# Varying an antibody against an acidic site on an RraB domain protein

An acidic protein surface poses a chemical problem for a binder. Its carboxylates and exposed backbone groups are well solvated, so covering them costs energy unless they find new partners, while the nonpolar patches between them call for close packing. The target here, a regulator of ribonuclease activity B (RraB) domain-containing protein from Gammaproteobacteria, presents this mixture across helices, strands and loops. All structures and binding outcomes below are computed predictions, not experimental measurements.

Target sequence: MNFPDDTDGDVLRSLDESGFDFSKPTTIDFNIDFVSWPPHPDAISKLKEFAGAVEIYEPDEEYSGYVLFNIHQILSYELVIDTQENVTTLMAEYGGVCESWGVFS

Starting antibody Fv: VH: QVQLVQSGAEVKKPGASVKVSCKAFGYTFADYSMHWVRQAPGQGLEWVGWISYRLGATKYAQKFQGRVTMTRDTSISTAYMELSRLRSDDTAVYYCARAGYFFFVYFFNVWGQGTMVTVSS VL: DIQMTQSPSSVSASVGDRVTIACRASQDIGNGVNWYQQRPGKAPQLLIYAASFLQSGVPSRFSGSGSGTDFTLTINSLQPEDFATYYCQQGSGRLTTFGGGTKLEIK

A model of the two together, with the target as the first chain:
Amino acid sequence: MNFPDDTDGDVLRSLDESGFDFSKPTTIDFNIDFVSWPPHPDAISKLKEFAGAVEIYEPDEEYSGYVLFNIHQILSYELVIDTQENVTTLMAEYGGVCESWGVFS
Amino acid sequence: QVQLVQSGAEVKKPGASVKVSCKAFGYTFADYSMHWVRQAPGQGLEWVGWISYRLGATKYAQKFQGRVTMTRDTSISTAYMELSRLRSDDTAVYYCARAGYFFFVYFFNVWGQGTMVTVSS
Amino acid sequence: DIQMTQSPSSVSASVGDRVTIACRASQDIGNGVNWYQQRPGKAPQLLIYAASFLQSGVPSRFSGSGSGTDFTLTINSLQPEDFATYYCQQGSGRLTTFGGGTKLEIK
């Protein structure tokens, strides 16, 4: 498959090379990083409205805190770009950025 | 083809600031996050911080909070790291590194050549 | 507080030897380890990502394995260009740490 030469295209290309099946829906996890912790409660509420449920991972000395949500759909470049752009737009006023994702193999 | 080219070596006095540049070639700069990693002479690698490609959000290692600022100018495909209130233990080679990830494992797949910053009285 | 402990700190070997370098995380990081080679006077270069995936252009004599807390980098049939320092790095978050390095020297 042909994917653009960018961060997300690189991940998709690596999945393709590892034999990932793009023809079936899969659970796609999206990561949201925040400039400061904890995120504003309104940010979490808006994410829950967007995604239904979120997972919140508290910081420690070695890891930044972060928030995950998932969707279950056919994985595509356009899906991951649109999702990351929409969520980043939604979270921007709270210092949140969505710029990484992954699938479970 | 894909390359990060950093500014030249710097000699600074304690208390000064330094600004290191990192220019990207052969890829779309705005599509990848940038990290900064340093290495004191004869020592290992130490992560300094990160700048997000989407909004330019930043995160810094705790020991650099308040002394480091990472910025970027996408119009010239260049990232910057500025470190202030320099002290002798800031003497190191400073690297910029382009990030990739897979299964939420983050790695540095393109590195600049490094910039030696020497802080001496 | 996640520590990445590399062993040995140095190793002497001959061309053609097999070398194994270990890295231990202070807590479970899944497959969240990456390996880098650094030749004298040069920037680090990625060898292995996510414990076992070989970076494009890296010779197949390099391999990585492990999960959880114990990881290894293996170099089969050492070549002259392989004498360098090797670093592991935990990459399971934005705040990342490197191991102390393993210097591989010619015997």

HC and LC denote the antibody's heavy and light chains, each numbered sequentially. Every design is made from and compared with the parent, meaning the best design so far.

1. HC Leu55→Ser, HC Phe102→Leu and LC Leu95→Pro together give a predicted decrease in binding. In the parent, HC Leu55 rests against target Thr88 and Ala92 on one helix, HC Phe102 meets target Ser14 and Leu15 on another, and LC Leu95 lies against target Glu62 and Tyr63. All three replacements shrink a nonpolar side chain, which may loosen the packing. The variant cannot be placed reliably on the target, however, and no single replacement can be blamed. The starting design remains the parent.

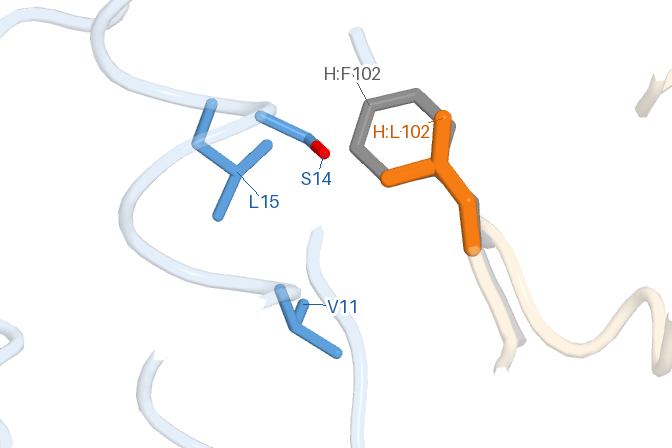
HC Phe102→Leu, with the old side chain in gray, the new one in orange, and target Val11, Ser14 and Leu15 in blue. Each close-up shows one of several predicted models, with close polar atoms joined by dashes; only those that persist from model to model count as bonds in the text.

2. HC Arg54→Ser, HC Thr58→Tyr and HC Tyr101→Asn are predicted to reduce affinity greatly. The parent's HC Arg54 forms a salt bridge with target Asp8, and HC Tyr101 hydrogen bonds to the same residue and to target Trp101. HC Thr58 has no consistent contact. No dependable bound structure emerges, but removing two large side chains plausibly leaves this acidic region short of partners. The parent stays.

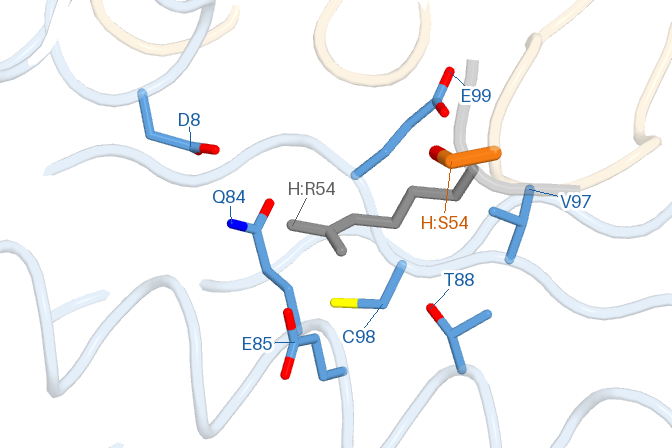
HC Arg54→Ser, overlaid on the parent's pose, near target Asp8, Gln84, Val97, Cys98 and Glu99.

3. HC Tyr101→Val alone has an unfavorable effect on computed binding. The tyrosine, in CDR-H3, fits between target Thr7 and Val11 on a helix and target Ser100 and Trp101 on a loop. Valine is short and branched, so it probably cannot span that space, and it has no side-chain group for hydrogen bonding. This is an inference, since the variant's placement is uncertain. The tyrosine is kept.

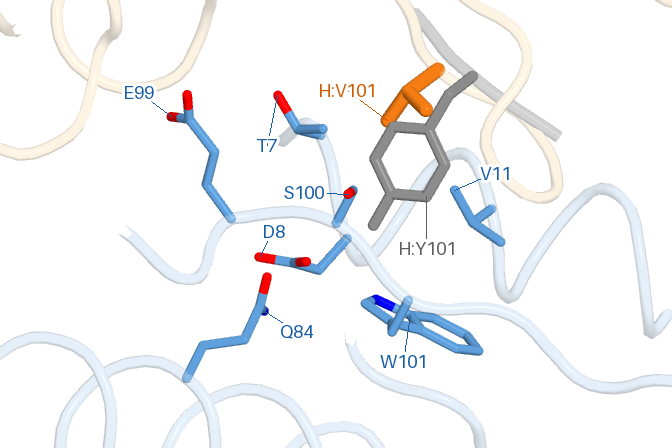
HC Tyr101→Val among target Thr7, Asp8, Val11, Ser100 and Trp101.

4. With HC Tyr32→Ser, HC Ser33→Tyr and LC Arg94→His, the predicted change in binding is a large decrease. In the parent's CDR-H1, HC Tyr32 hydrogen bonds to target Asp10 and the backbone of target Asp6, while HC Ser33 bonds to target Glu99. In CDR-L3, LC Arg94 pairs with target Asp33. The new contacts are unresolved, but serine lacks tyrosine's reach, tyrosine may crowd a space that suits serine, and mostly neutral histidine is a poor stand-in for arginine. None is carried forward.

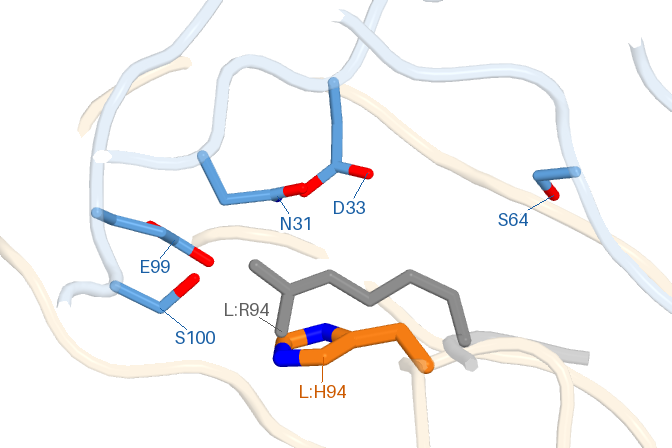
LC Arg94→His, overlaid on the parent's pose, near target Asn31, Asp33, Ser64, Glu99 and Ser100.

5. HC Arg54→Ser by itself sharply reduces predicted affinity. Besides pairing with target Asp8, this CDR-H2 arginine lies along target Gln84, Val97 and Glu99 and hydrogen bonds to the backbone of target Cys98. The variant has no trustworthy pose, but serine offers neither the length nor the charge for that role. This replacement could by itself account for much of the loss in design 2. The arginine stays.

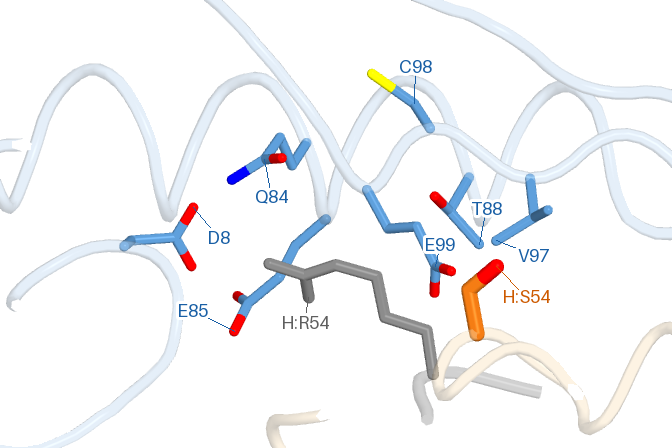
HC Arg54→Ser, superposed on the parent's pose, with target Asp8, Gln84, Glu85, Cys98 and Glu99.

6. HC Phe103→Asn has a strongly favorable effect on modelled binding. The CDR-H3 phenylalanine touches target Leu15, Val103 and Ser105. Asparagine instead settles along target Gly102, Val103 and Phe104 and hydrogen bonds to the backbone of that valine. Its neighbor HC Phe104 gains contact with target Phe104, although HC Lys59 loses a hydrogen bond to the backbone of target Phe34. The likely lesson is that exposed backbone can favor a polar partner even where the surrounding side chains are nonpolar. This design becomes the parent.

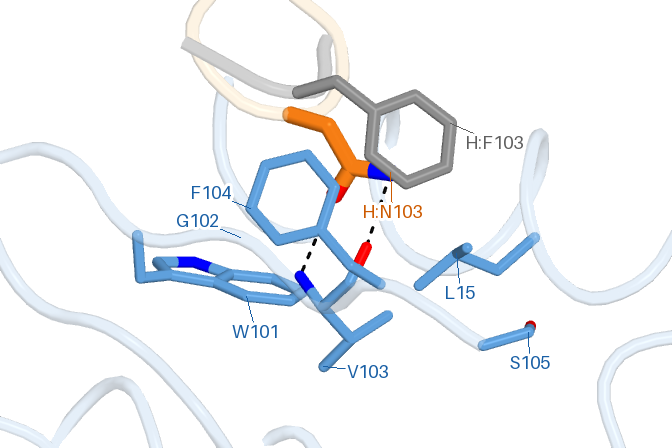
HC Phe103→Asn beside target Leu15, Gly102, Val103, Phe104 and Ser105.

7. HC Arg98→Lys, HC Asn103→Ser and LC Leu95→Ile bring a large decrease in predicted binding. Serine keeps the hydrogen bond to the backbone of target Val103 but loses asparagine's packing along that loop. LC Ile95 gives up target Tyr63 and only grazes target Ser64, and neither residue at HC 98 makes a steady contact. New contacts elsewhere, including a salt bridge from LC Arg94 to target Glu99, do not compensate. Fit may matter alongside the hydrogen bond at HC 103, though the three effects cannot be separated. The parent is unchanged.

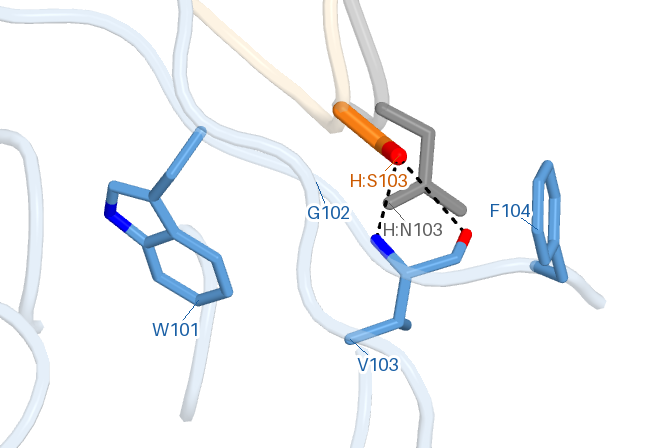
HC Asn103→Ser beside target Trp101, Gly102, Val103 and Phe104.

8. HC Tyr53→Val, HC Tyr101→Gly and LC Arg94→Ile are expected to weaken affinity severely. In the parent, HC Tyr53 lies against target Thr7 and Glu99, HC Tyr101 bridges helix and loop, and LC Arg94 bonds to target Asp33 and Ser100. The variant's binding geometry is unclear, but losing two rings and a positive charge would plausibly cost both packing and polar contacts. All three are dropped.

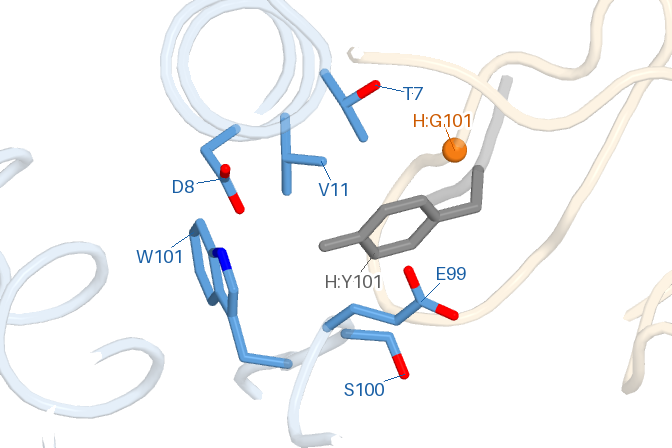
HC Tyr101→Gly, overlaid on the parent's pose, with target Thr7, Asp8, Val11, Ser100 and Trp101.

9. HC Ala57→Leu, HC Phe102→Leu and LC Leu95→Pro have a favorable predicted effect on binding. Alanine at this CDR-H2 position makes no lasting contact, whereas leucine reaches a nonpolar patch of target Phe34, Val35 and Val97. HC Leu102 preserves the contacts with target Ser14 and Leu15. LC Pro95 leaves target Tyr63 and just brushes target Glu62, while LC Arg94 gains contact with target Ser64. The last two replacements also appear in design 1, which points to filling the patch, keeping HC Leu55, or both as the difference. All three pass into the new parent.

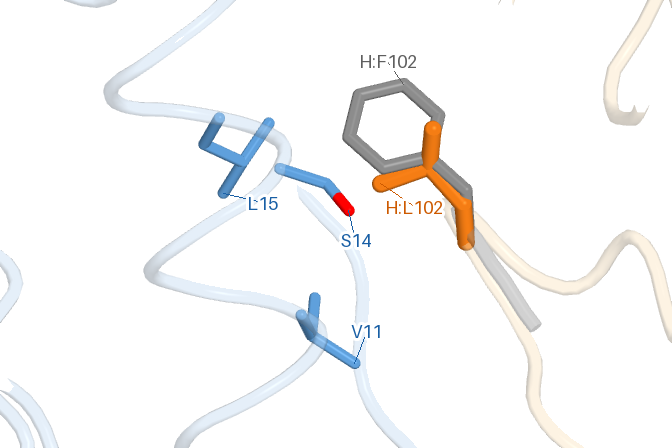
HC Phe102→Leu against target Val11, Ser14 and Leu15.

10. For HC Asn103→Phe, HC Phe104→Trp and LC Phe53→Leu, computed binding shows a large decrease. Phenylalanine at HC 103 gives up the hydrogen bond to the backbone of target Val103. HC Trp104 keeps most of the old ring's contacts but loses target Phe104, and LC Leu53 no longer reaches target Ser18. HC Tyr101 also loses hydrogen bonds to target Asp8 and Trp101, suggesting that the added bulk shifts CDR-H3, despite a few gains elsewhere. The result agrees with design 6, and the parent stays.

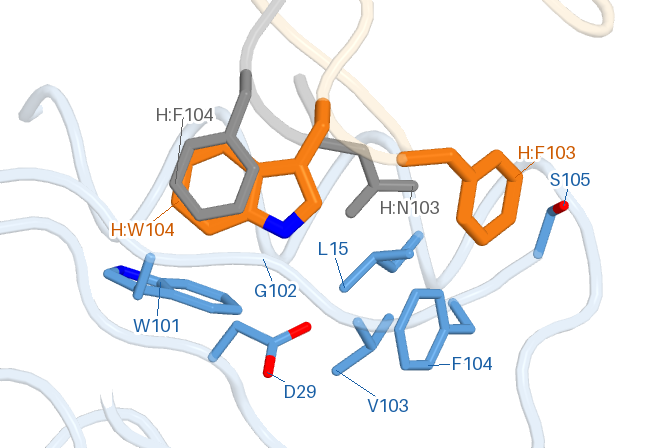
HC Phe104→Trp and HC Asn103→Phe with target Leu15, Asp29 and the stretch from Trp101 to Ser105.

11. HC Phe104→Val, LC Ser92→Trp and LC Gly93→Met greatly reduce modelled affinity. The parent's HC Phe104 covers target Asp29 and Asn31 on a strand, along with target Ser100, Trp101, Gly102 and Phe104. The two small LC residues merely skim the loop around target Tyr63. Valine probably leaves a gap, and the larger LC residues may crowd that loop, but without a reliable pose both ideas remain conjecture. The replacements are set aside.

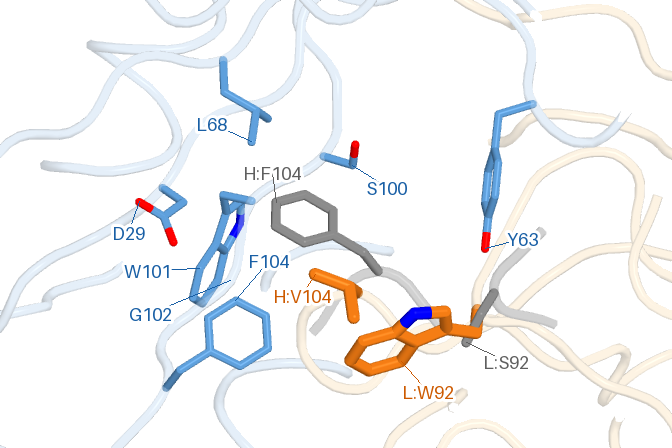
HC Phe104→Val and LC Ser92→Trp, overlaid on the parent's pose, with target Asp29, Tyr63, Leu68, Trp101 and Phe104.

12. LC Pro95→Arg has an unfavorable predicted effect on binding. Locally it looks attractive: where proline hardly meets the target, arginine forms a salt bridge with target Asp60 and rests on target Tyr63. Elsewhere, however, HC Tyr53 loses its backbone hydrogen bond to target Glu99, HC Leu55 leaves target Thr88, and HC Tyr101 loses its bond to the backbone of target Trp101. A new charge pair at the edge may pull the heavy chain out of its best fit. Proline is retained.

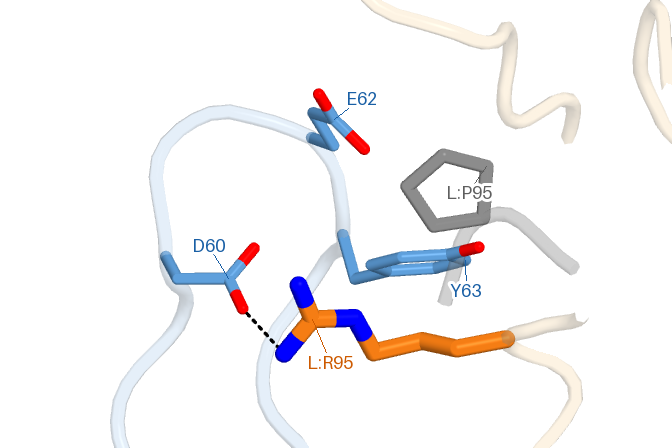
LC Pro95→Arg near target Asp60, Glu62 and Tyr63.

13. HC Leu57→Tyr, HC Tyr101→His and HC Tyr106→Glu yield an increase in predicted binding. HC Tyr57 keeps target Val35 and Val97, trades target Phe34 for Gly95 and Gly96, and hydrogen bonds to the backbone of target Ala92. HC His101 still fits against target Thr7, Val11 and Ser100, though without tyrosine's hydrogen bonds, and HC Glu106 loses the bond to target Ser100. Meanwhile HC Arg54 gains contact with target Gln84, and HC Lys59 with target Val35. The CDR-H2 gains plausibly outweigh the CDR-H3 losses, but no replacement is tested alone. This design becomes the parent.

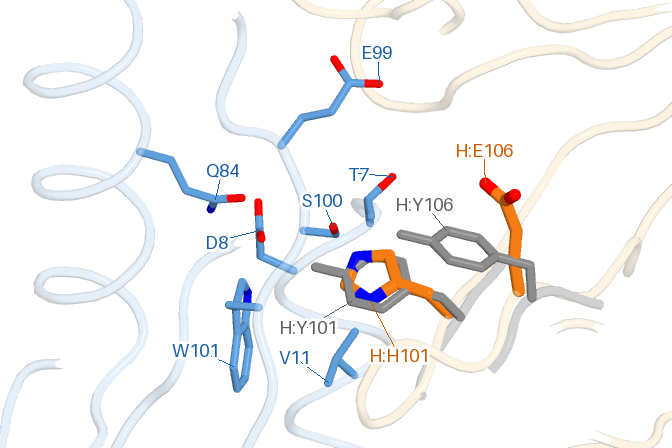
HC Tyr101→His and HC Tyr106→Glu with target Thr7, Asp8, Val11, Glu99, Ser100 and Trp101.

14. HC Ser33→Thr, HC Tyr53→Thr and HC Arg54→Lys are predicted to lower affinity steeply. All three parent residues meet target Glu99, HC Ser33 only faintly and the other two through packing and hydrogen bonds from their backbones. No well-defined complex is obtained for the variant. Lysine keeps the charge but lacks arginine's flat group of hydrogen bond donors, so charge alone may be insufficient, although losing the neighboring ring could matter as much. The parent stands.

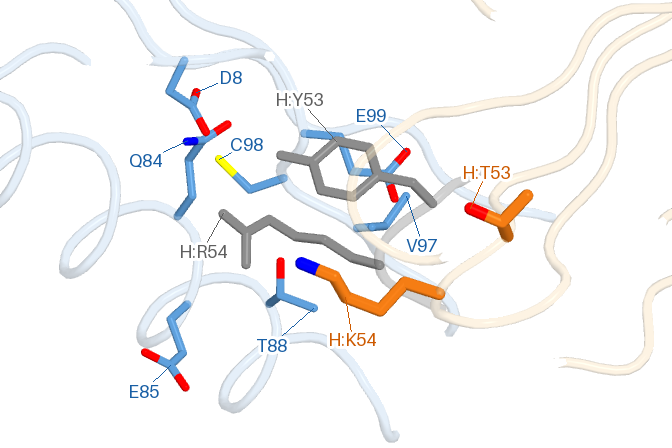
HC Arg54→Lys and HC Tyr53→Thr, overlaid on the parent's pose, near target Asp8, Gln84, Val97, Cys98 and Glu99.

15. HC Asp31→Phe, LC Gln27→Met and LC Pro95→Asn have a strongly unfavorable effect on computed binding. Phenylalanine removes a negative charge close to target Asp6 while keeping the contact, LC Met27 adds contact with target Tyr63, and LC Asn95 has no steady partner. These local changes do not explain so large a loss. It may arise farther away, where HC Lys59 loses its hold on target Phe34 and Val35 and HC His101 leaves target Ser100. None is kept.

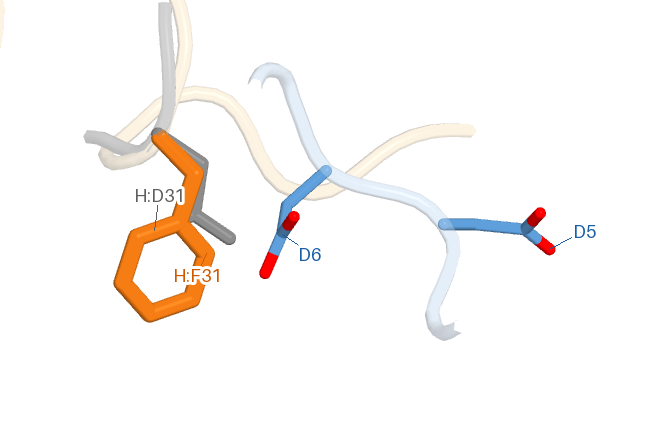
HC Asp31→Phe beside target Asp5 and Asp6.

The best design overall is design 13, predicted to bind far better than the start and modelled with a confident interface. It differs from the start by HC Ala57→Tyr, HC Tyr101→His, HC Phe102→Leu, HC Phe103→Asn, HC Tyr106→Glu and LC Leu95→Pro.

Final antibody Fv: VH: QVQLVQSGAEVKKPGASVKVSCKAFGYTFADYSMHWVRQAPGQGLEWVGWISYRLGYTKYAQKFQGRVTMTRDTSISTAYMELSRLRSDDTAVYYCARAGHLNFVEFFNVWGQGTMVTVSS VL: DIQMTQSPSSVSASVGDRVTIACRASQDIGNGVNWYQQRPGKAPQLLIYAASFLQSGVPSRFSGSGSGTDFTLTINSLQPEDFATYYCQQGSGRPTTFGGGTKLEIK

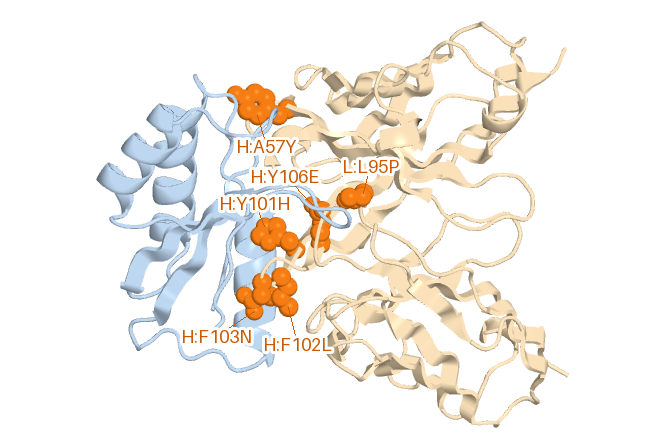
The whole final complex, with the target in pale blue, the antibody in pale orange, and side chains that differ from the start as orange spheres.

Against this target, the predictions favor an interface carried mainly by CDR-H2 and CDR-H3. The clearest preferences come from single replacements: a long, positive arginine at HC 54 beside target Cys98 and Glu99, and a compact asparagine at HC 103 that both fits the loop and bonds to the backbone of target Val103. HC 101 appears to want a ring, since valine falls short of tyrosine and histidine is accommodated in combination.

Less directly, the predictions favor leucine or tyrosine at HC 57 to cover target Val35 and Val97, leucine at HC 55, phenylalanine at HC 104, and a nonpolar residue at HC 102. They also support keeping HC Tyr32, HC Tyr53 and LC Arg94 as partners for target Asp10, Glu99 and Asp33, respectively. They disfavor cutting the central side chains down to small ones, adding bulk at HC 103, and gaining peripheral contacts at the expense of those the heavy chain already makes.